Scientist: A glutamate sits on a strand of our target, a Bacteroidota acetyltransferase, facing lysines and an arginine on the binder.

The target is: MNPKVKWPVHFTSKVLAPENIKKGILCDPGDNFNNYIQANNGIIFGSNIELGPGVSIISSNHKNDNLRKHTKGKSITIGNNVWIGANSTVLPEVSIGNNVIIGANSLVNKDIPSNSVAVGNPCKVIKQKEPYTEDLSAIIFNKKLPKKFYDF

The starting minibinder is: NELEEKMDKFGKSEEDDMILHKLKKVLIRAFLLGKDVEKAEKFVLEIIDIMEENPDSFDEVMEKIDKFQQ

Folding the sequences together gives this model.
């Protein structure tokens, strides 16, 4: 377990630079097998995110002239209601919108618009989804849960 | 209730703790997103029964949970 991480992370997964992660509710990056979450340049998640086993999210590259250093760049952003399929990789500076499914074994090297299903290496949109109509802001204010679940 | 009691006693290992975490997310999604709460509760009980019967089923159970949430 990485002691700096305040959410459950599977022992096969790694979360690097967790202090640079911002996230909503129902989002616990690394709570599956073999996730590699590298947040050197920052990763911003929305709410209701699931990562399949073997998913990597890589916010920076190594510098060509010093492999112990990383490039600077924009944070990765991932919106609300996103599922990233098994063994997929999200590369630096990518923005994934809301209501997106990334298929298994995909390389996400470019932005993916909201309301999409995208797959492949390189990842491409193959289908539009119905817009996500759930009010995620109401989730924060909804108190229907038993009290023991409020900490999620 | 029965579900809360079973969940409170579940989680004696790191693998059990991860399963419990994923099961809590199933329930939270059902309550917050207006999904079928009764179906989610039945699924959670099924997973606990599977893990109690066969502790070596961790990988299969994690896959079942991921599919249920899709």
């Amino acid at each position: 377990m990485n002691p700096k991480v305040k959410w459950p992370v599977h022992f096969t997964s790694k979360v690097l630079a967790p202090e640079n992660i911002k996230k909503g509710i129902l989002c616990d990056p690394g709570d599956n097998f073999n996730n590699y979450i590298q947040a050197n340049n920052g990763i911003i998640f929305g709410s209701n995110i699931e990562l399949g086993p073997g998913v990597s999210i890589i916010s920076s590259n190594h510098k060509n002239d010093n492999l112990r250093k990383h490039t600077k760049g924009k944070s990765i952003t991932i919106g609300n209601n996103v599922w990233i399929g098994a063994n997929s990789t999200v590369l630096p500076e990518v923005s994934i919108g809301n209501n997106v499914i990334i298929g298994a074994n995909s390389l996400v090297n470019k932005d993916i618009p909201s309301n999409s299903v995208a797959v492949g290496n390189p990842c491409k949109v193959i289908k539009q989804k119905e817009p996500y109509t759930e009010d995620l802001s109401a989730i924060i204010f909804n108190k229907k849960l038993p009290k023991k679940f409020y900490d999620f | 209730n029965e579900l809360e009691e079973k969940m409170d006693k579940f989680g004696k290992s790191e693998e059990d703790d991860m399963i419990l975490h994923k099961l809590k997310k199933v329930l939270i999604r059902a309550f917050l997103l207006g999904k079928d709460v009764e179906k989610a509760e039945k699924f959670v009980l099924e997973i606990i029964d599977i893990m109690e019967e066969n502790p070596d089923s961790f990988d299969e159970v994690m896959e079942k949970i991921d599919k249920f949430q899709q």

Colleague: That is the target's E50, which the binder's helix 2 meets along with loop residues D28 and D31. All structures and binding effects here come from computation, not measurement.

Scientist: The first step pairs K22L in helix 2 with Q70E at the binder's tip. What happens?

Colleague: The modelled interaction gets weaker, with no reliable placement of the binder. K22 had salt bridges to the target's D31 and E50, which leucine cannot make, and Q70 touched its W83. Either replacement could be responsible.

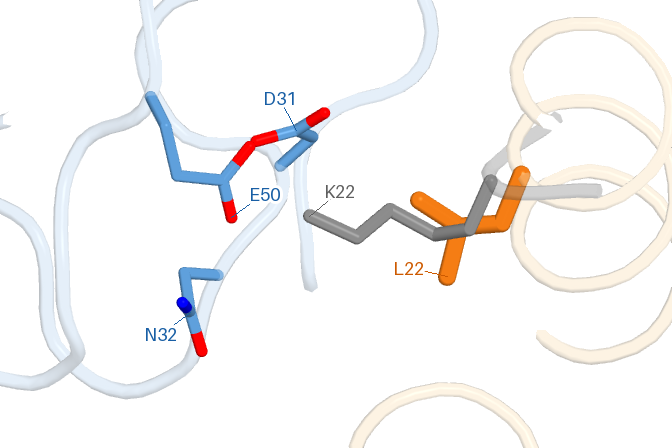
K22L near target D31, N32 and E50, with the old side chain gray, the new one orange and target residues blue. Dashes in these pictures mark polar contacts in a single prediction; only those that persist from model to model count as bonds in the text.

Scientist: What about L33F in helix 2?

Colleague: It is predicted to be tolerated, without gain. Leucine only grazes the target's N48, Y132 and L136, while the ring rests against N48. We keep the starting sequence as the working design.

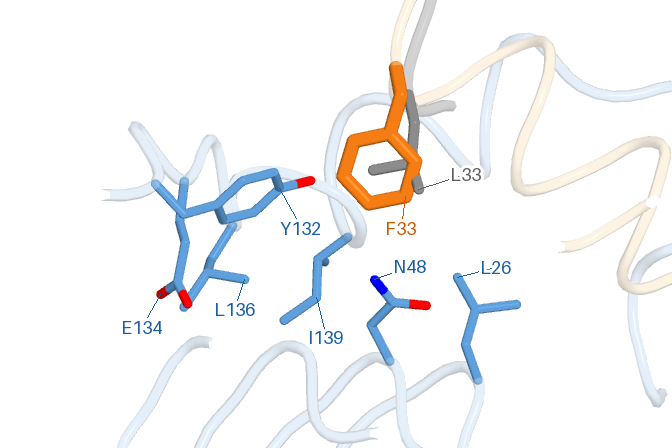
L33F near target N48, Y132 and L136.

Scientist: And E14Q with L32Q, both in that helix?

Colleague: Predicted affinity decreases, and the binding pose becomes uncertain. E14 hardly reached the target's F11, whereas L32 lay against its L145. Losing that hydrophobic contact is a plausible cause, though untested alone.

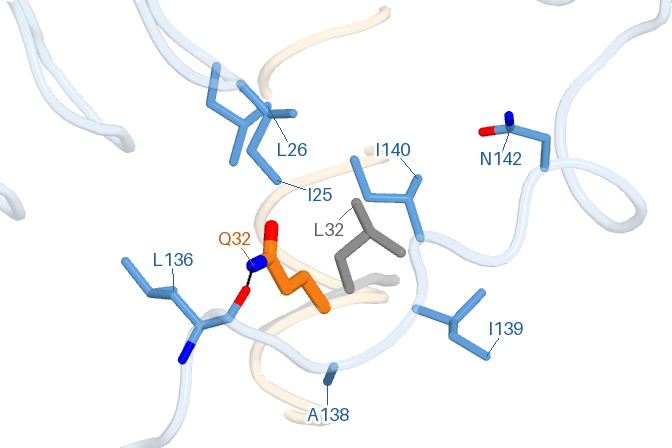
L32Q near target L26, L136 and I139.

Scientist: How does L27F fare, also in helix 2?

Colleague: It is predicted to be damaging. Leucine leaned on the target's F149, and with phenylalanine no dependable complex emerges. The ring may be too bulky there.

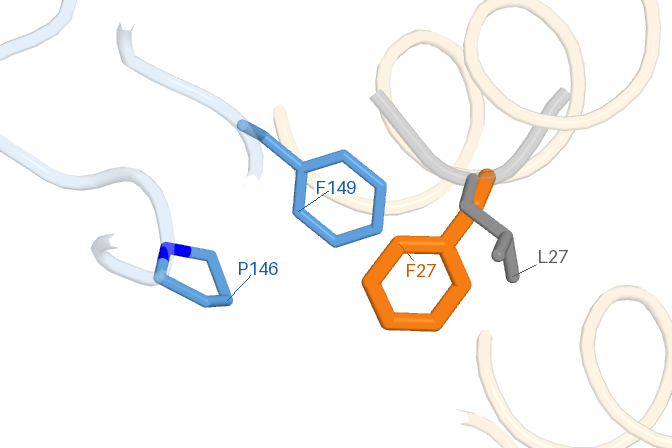
L27F near target P146 and F149.

Scientist: Suppose we combine L33I with D66E in helix 4.

Colleague: Predicted affinity holds level, so neither is kept. Isoleucine reaches the target's E134. Glutamate stays against its W83 but loses aspartate's hydrogen bond to N32, and the binder's K22 gives up its D31 salt bridge.

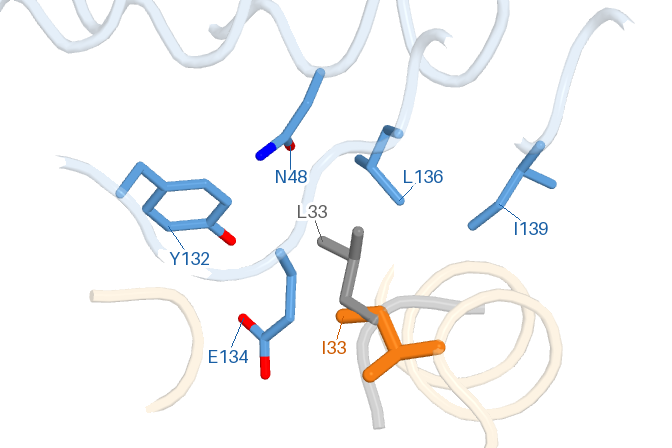
L33I near target N48, E134 and L136.

Scientist: What does R29Y do in helix 2?

Colleague: The modelled interaction gets weaker and loses any trustworthy pose. Arginine formed a salt bridge with the target's E50 and hydrogen bonds to N48 and the L26 backbone. Tyrosine probably cannot reproduce that charged network.

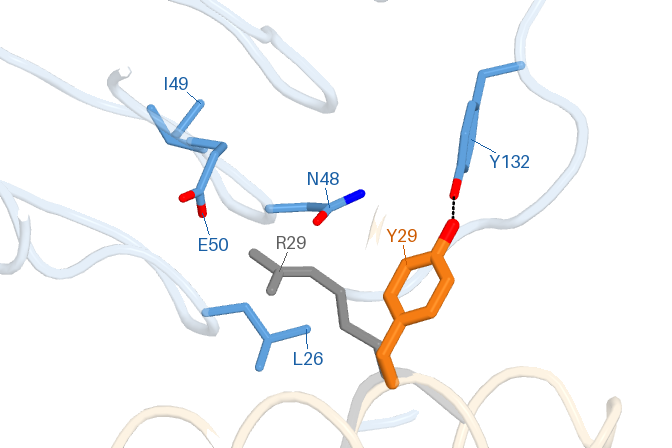
R29Y near target L26, N48 and E50.

Scientist: Next, L27I with D59E in helix 4?

Colleague: Both together are predicted to be tolerated, but bring no advantage and are dropped. Isoleucine still meets the target's F149, and glutamate still meets the target's F33. Similar side chains seem able to do the same jobs.

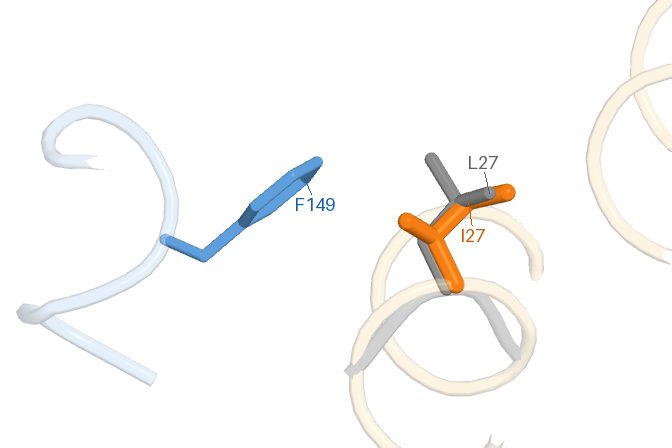
L27I beside target F149.

Scientist: And K24F, in helix 2?

Colleague: That is expected to be a weaker binder, with no well-defined position. Lysine lay along the target's F149 and F152. Its flexible chain may fit beside those rings where a rigid ring cannot.

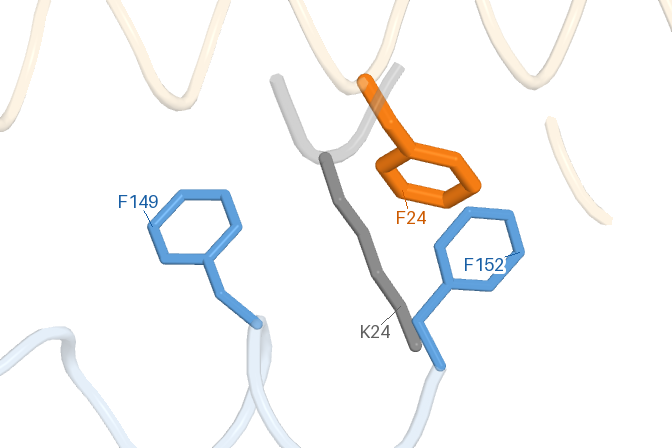
K24F beside target F149 and F152.

Scientist: What comes of K25Q with R29K?

Colleague: Predicted affinity decreases, and the complex no longer docks convincingly. K25 bridged to the target's D28, D31 and E50, and glutamine removes its charge. Lysine at 29 keeps a charge but has fewer hydrogen-bond donors than arginine. Both could contribute.

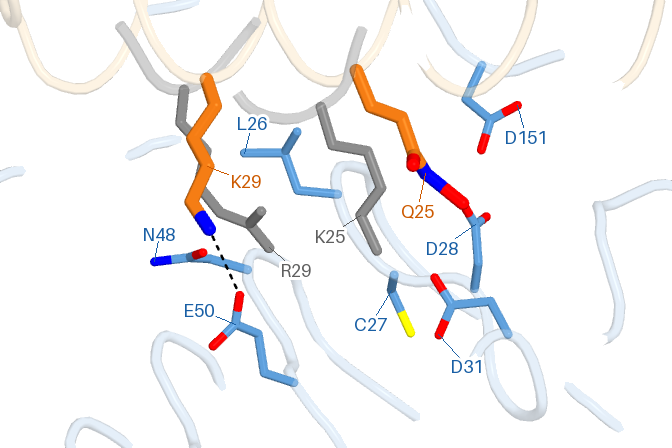
K25Q and R29K near target D28, D31, N48 and E50.

Scientist: How about L33F together with D66N?

Colleague: The pair is predicted to be advantageous and enters the working design. The ring now contacts the target's N48, L136 and I139. Asparagine keeps the hydrogen bond to N32 while removing a negative charge near E50, and the binder's Q69 gains a hydrogen bond to E50. Since L33F alone was neutral, I infer that relieving repulsion helps, perhaps in concert with the ring.

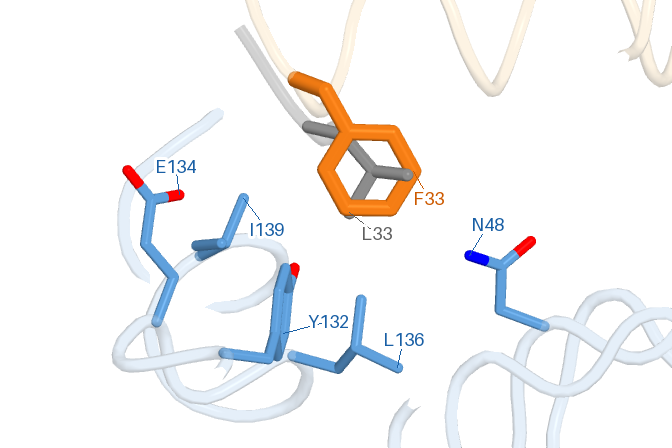
L33F near target N48, L136 and I139.

Scientist: From there, what about K22L with N66F?

Colleague: The modelled interaction gets weaker. Phenylalanine covers the target's E50, G52, P53 and W83 but forfeits the N32 hydrogen bond, while leucine loses the salt bridges and just brushes D31. Added nonpolar surface apparently cannot make up for those polar links.

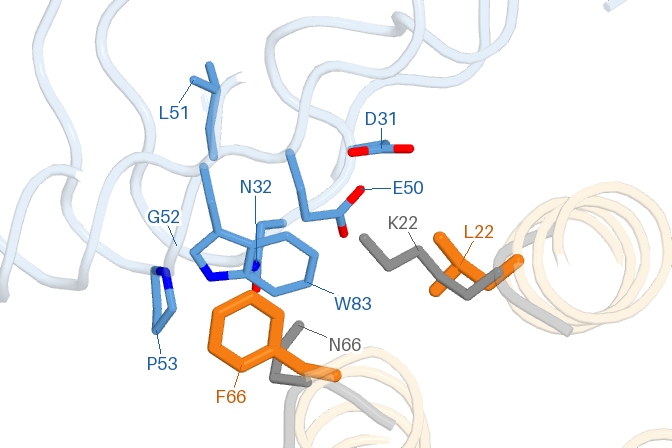
N66F and K22L near target D31, N32, E50 and W83.

Scientist: And Q69M, in helix 4?

Colleague: Predicted affinity is essentially unchanged, so glutamine stays. Methionine touches the target's E50 without hydrogen bonding, which suggests that bond is dispensable.

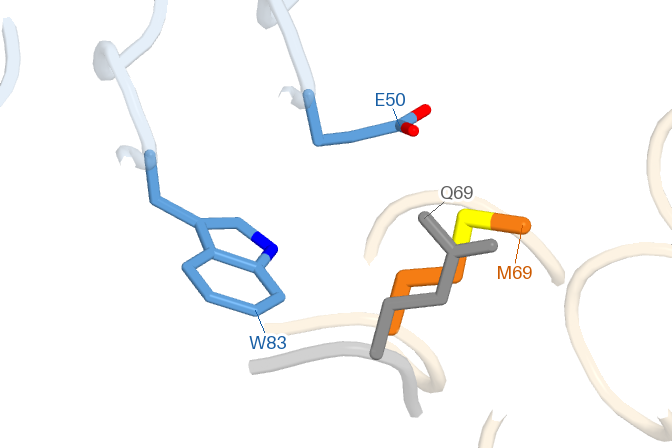
Q69M near target E50 and W83.

Scientist: What follows from R29E with F31Q in helix 2?

Colleague: They are predicted to be severely damaging, leaving no credible pose. Glutamate would put like charge where arginine paired with the target's E50. Glutamine removes a ring that lay against its K144, L145 and P146. Their shares cannot be separated.

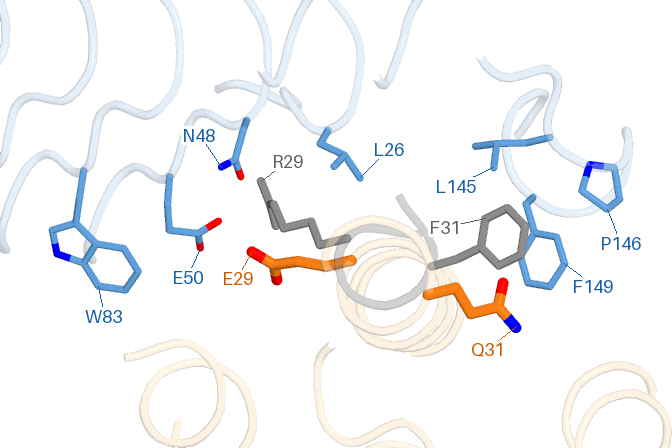
R29E and F31Q near target E50, L145 and P146.

Scientist: Now I28T in helix 2 with F58Y in helix 4?

Colleague: This is expected to be a much stronger binder, and both join the working design. Threonine keeps contact with the target's L26 and trades F149 and F152 for Y150. Tyrosine stays against the target's H10 and F33 and adds a hydrogen bond to H10. Each introduces a hydroxyl, but neither can take the credit alone.

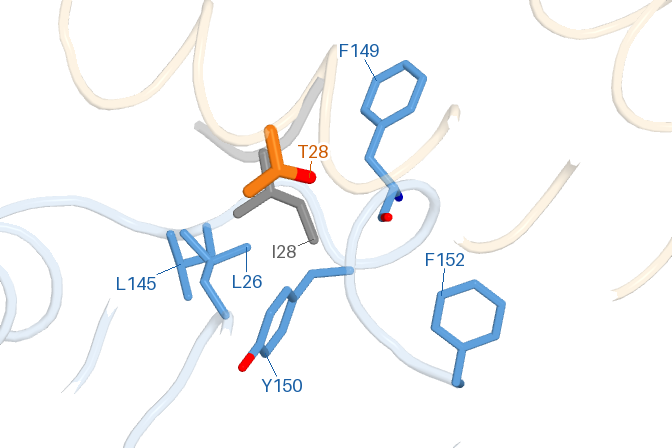
I28T near target L26, F149, Y150 and F152.

Scientist: What about H21E with F33M, both in helix 2?

Colleague: Predicted affinity decreases sharply. Histidine touched the target's P8, D28 and D31, hydrogen bonding to D31. Glutamate retains only P8, plausibly repelled by the aspartates. Methionine also exchanges the ring's N48 and L136 contacts for Y132, so the cause may be shared.

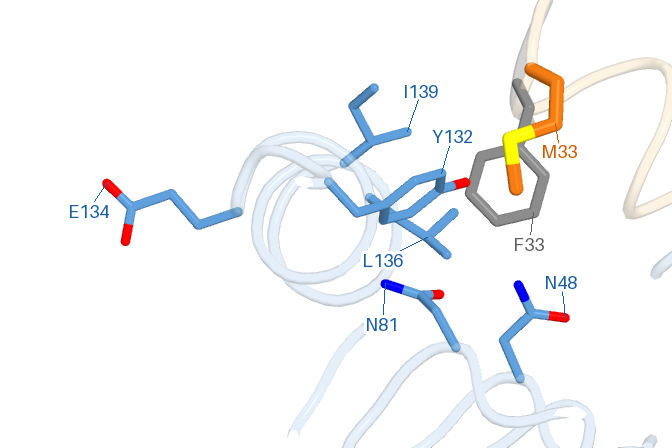
F33M near target N48, Y132 and L136.

Scientist: And M18R in helix 2 with Q69T?

Colleague: The modelled interaction gets much weaker. Methionine nestled among the target's P8, V9, H10 and D31, whereas arginine lies against H10 and F11, and the binder's H21 switches its hydrogen bond from D31 to D28. Threonine touches W83 and loses the E50 bond. That bond seemed dispensable earlier, so I suspect M18R more.

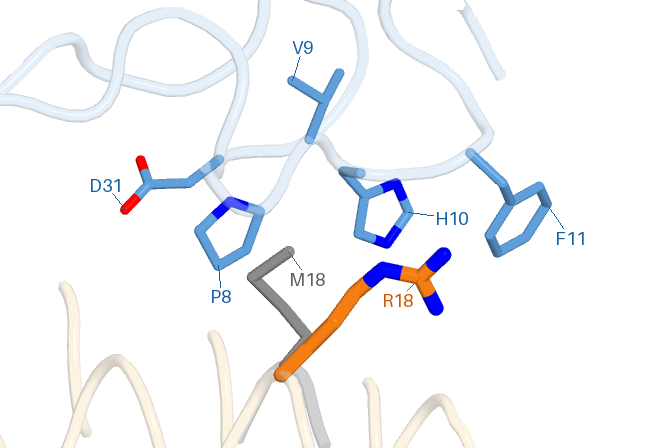
M18R near target P8, V9, H10 and F11.

Scientist: How does Y58H turn out?

Colleague: Predicted affinity increases, and the working design takes it. Histidine gives up tyrosine's contacts with the target's H10 and F33 and makes no lasting ones, so its own contacts don't explain the gain. The binder may settle differently, since its E15 now meets the target's F11, its M62 meets N32, and its R29 hydrogen bonds to the I49 backbone.

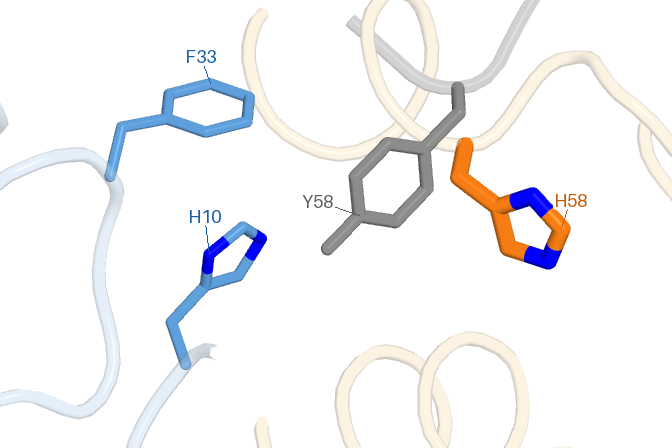
Y58H near target H10 and F33.

Scientist: What about R29H with E41H in helix 3?

Colleague: We get what is expected to be a far weaker binder. Histidine at 29 only skims the target's N48, losing arginine's hydrogen bonds and E50 salt bridge. The other histidine loses E41's salt bridge to the target's K148. Shorter or mostly uncharged side chains probably serve neither site, although they are only tested together.

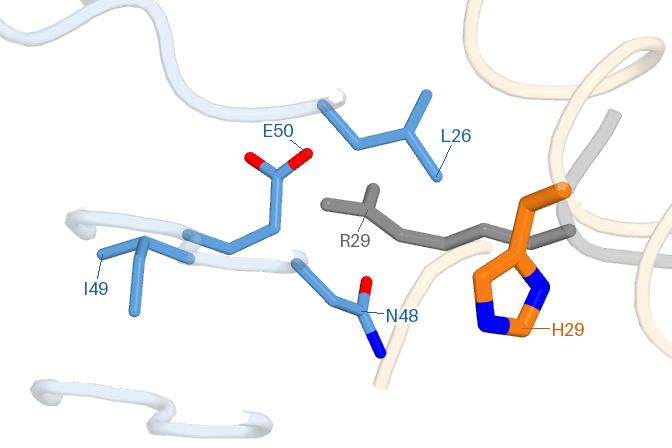
R29H near target L26, N48, I49 and E50.

Scientist: And M62Y with Q69R in helix 4?

Colleague: That step is predicted to be damaging. Tyrosine stays on the target's F33 but swaps N32 for H10. Arginine touches W83 without glutamine's bond to E50. The binder's R29 also loses its hydrogen bonds to the L26 and I49 backbone, hinting at a disturbed fit.

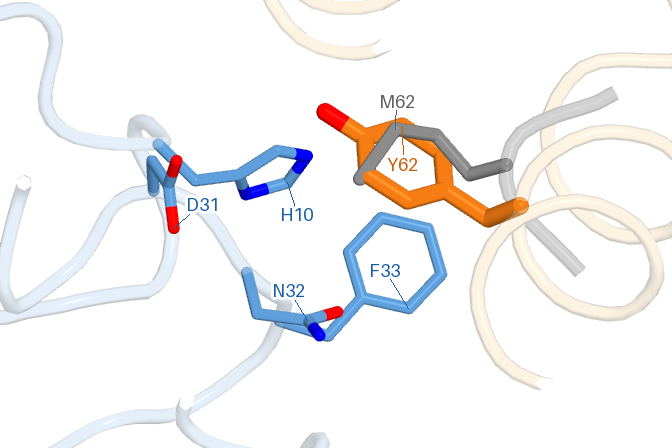
M62Y near target H10, N32 and F33.

Scientist: Which design comes out best overall?

Colleague: The one carrying I28T, L33F, F58H and D66N. It has a confidently modelled interface and is expected to be a much stronger binder than the start.

Its sequence is: NELEEKMDKFGKSEEDDMILHKLKKVLTRAFLFGKDVEKAEKFVLEIIDIMEENPDSHDEVMEKINKFQQ

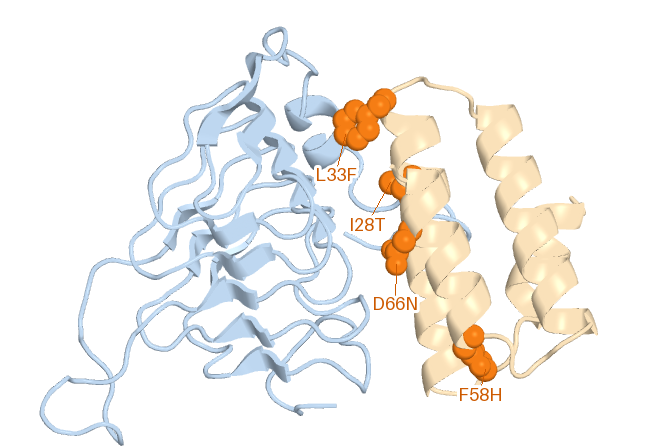
The final complex, with the target pale blue, the binder pale orange and side chains differing from the start as orange spheres.

Scientist: So what does this target want from a binder?

Colleague: The predictions favor positive charge from binder K22, K25 and R29 facing the acidic patch of target D28, D31 and E50, with H21 hydrogen bonding alongside. Arginine at 29 also bonds to the target's backbone, and every design replacing it ranks lower. Nearby, neutral N66 appears preferable to an acid.

Around that center, they favor binder M18 against target P8 to H10, and flexible K24, aliphatic L27 and small T28 against the target's aromatic tail, with T28 hydrogen bonding to the Y150 backbone. Hydrophobic side chains at binder 31 to 33 and histidine at 58 complete the preferred design, though many of these choices are tested only in pairs. The predictions argue against acids facing the acidic patch, giving up salt bridges for nonpolar contact, and phenylalanine at binder 24 or 27.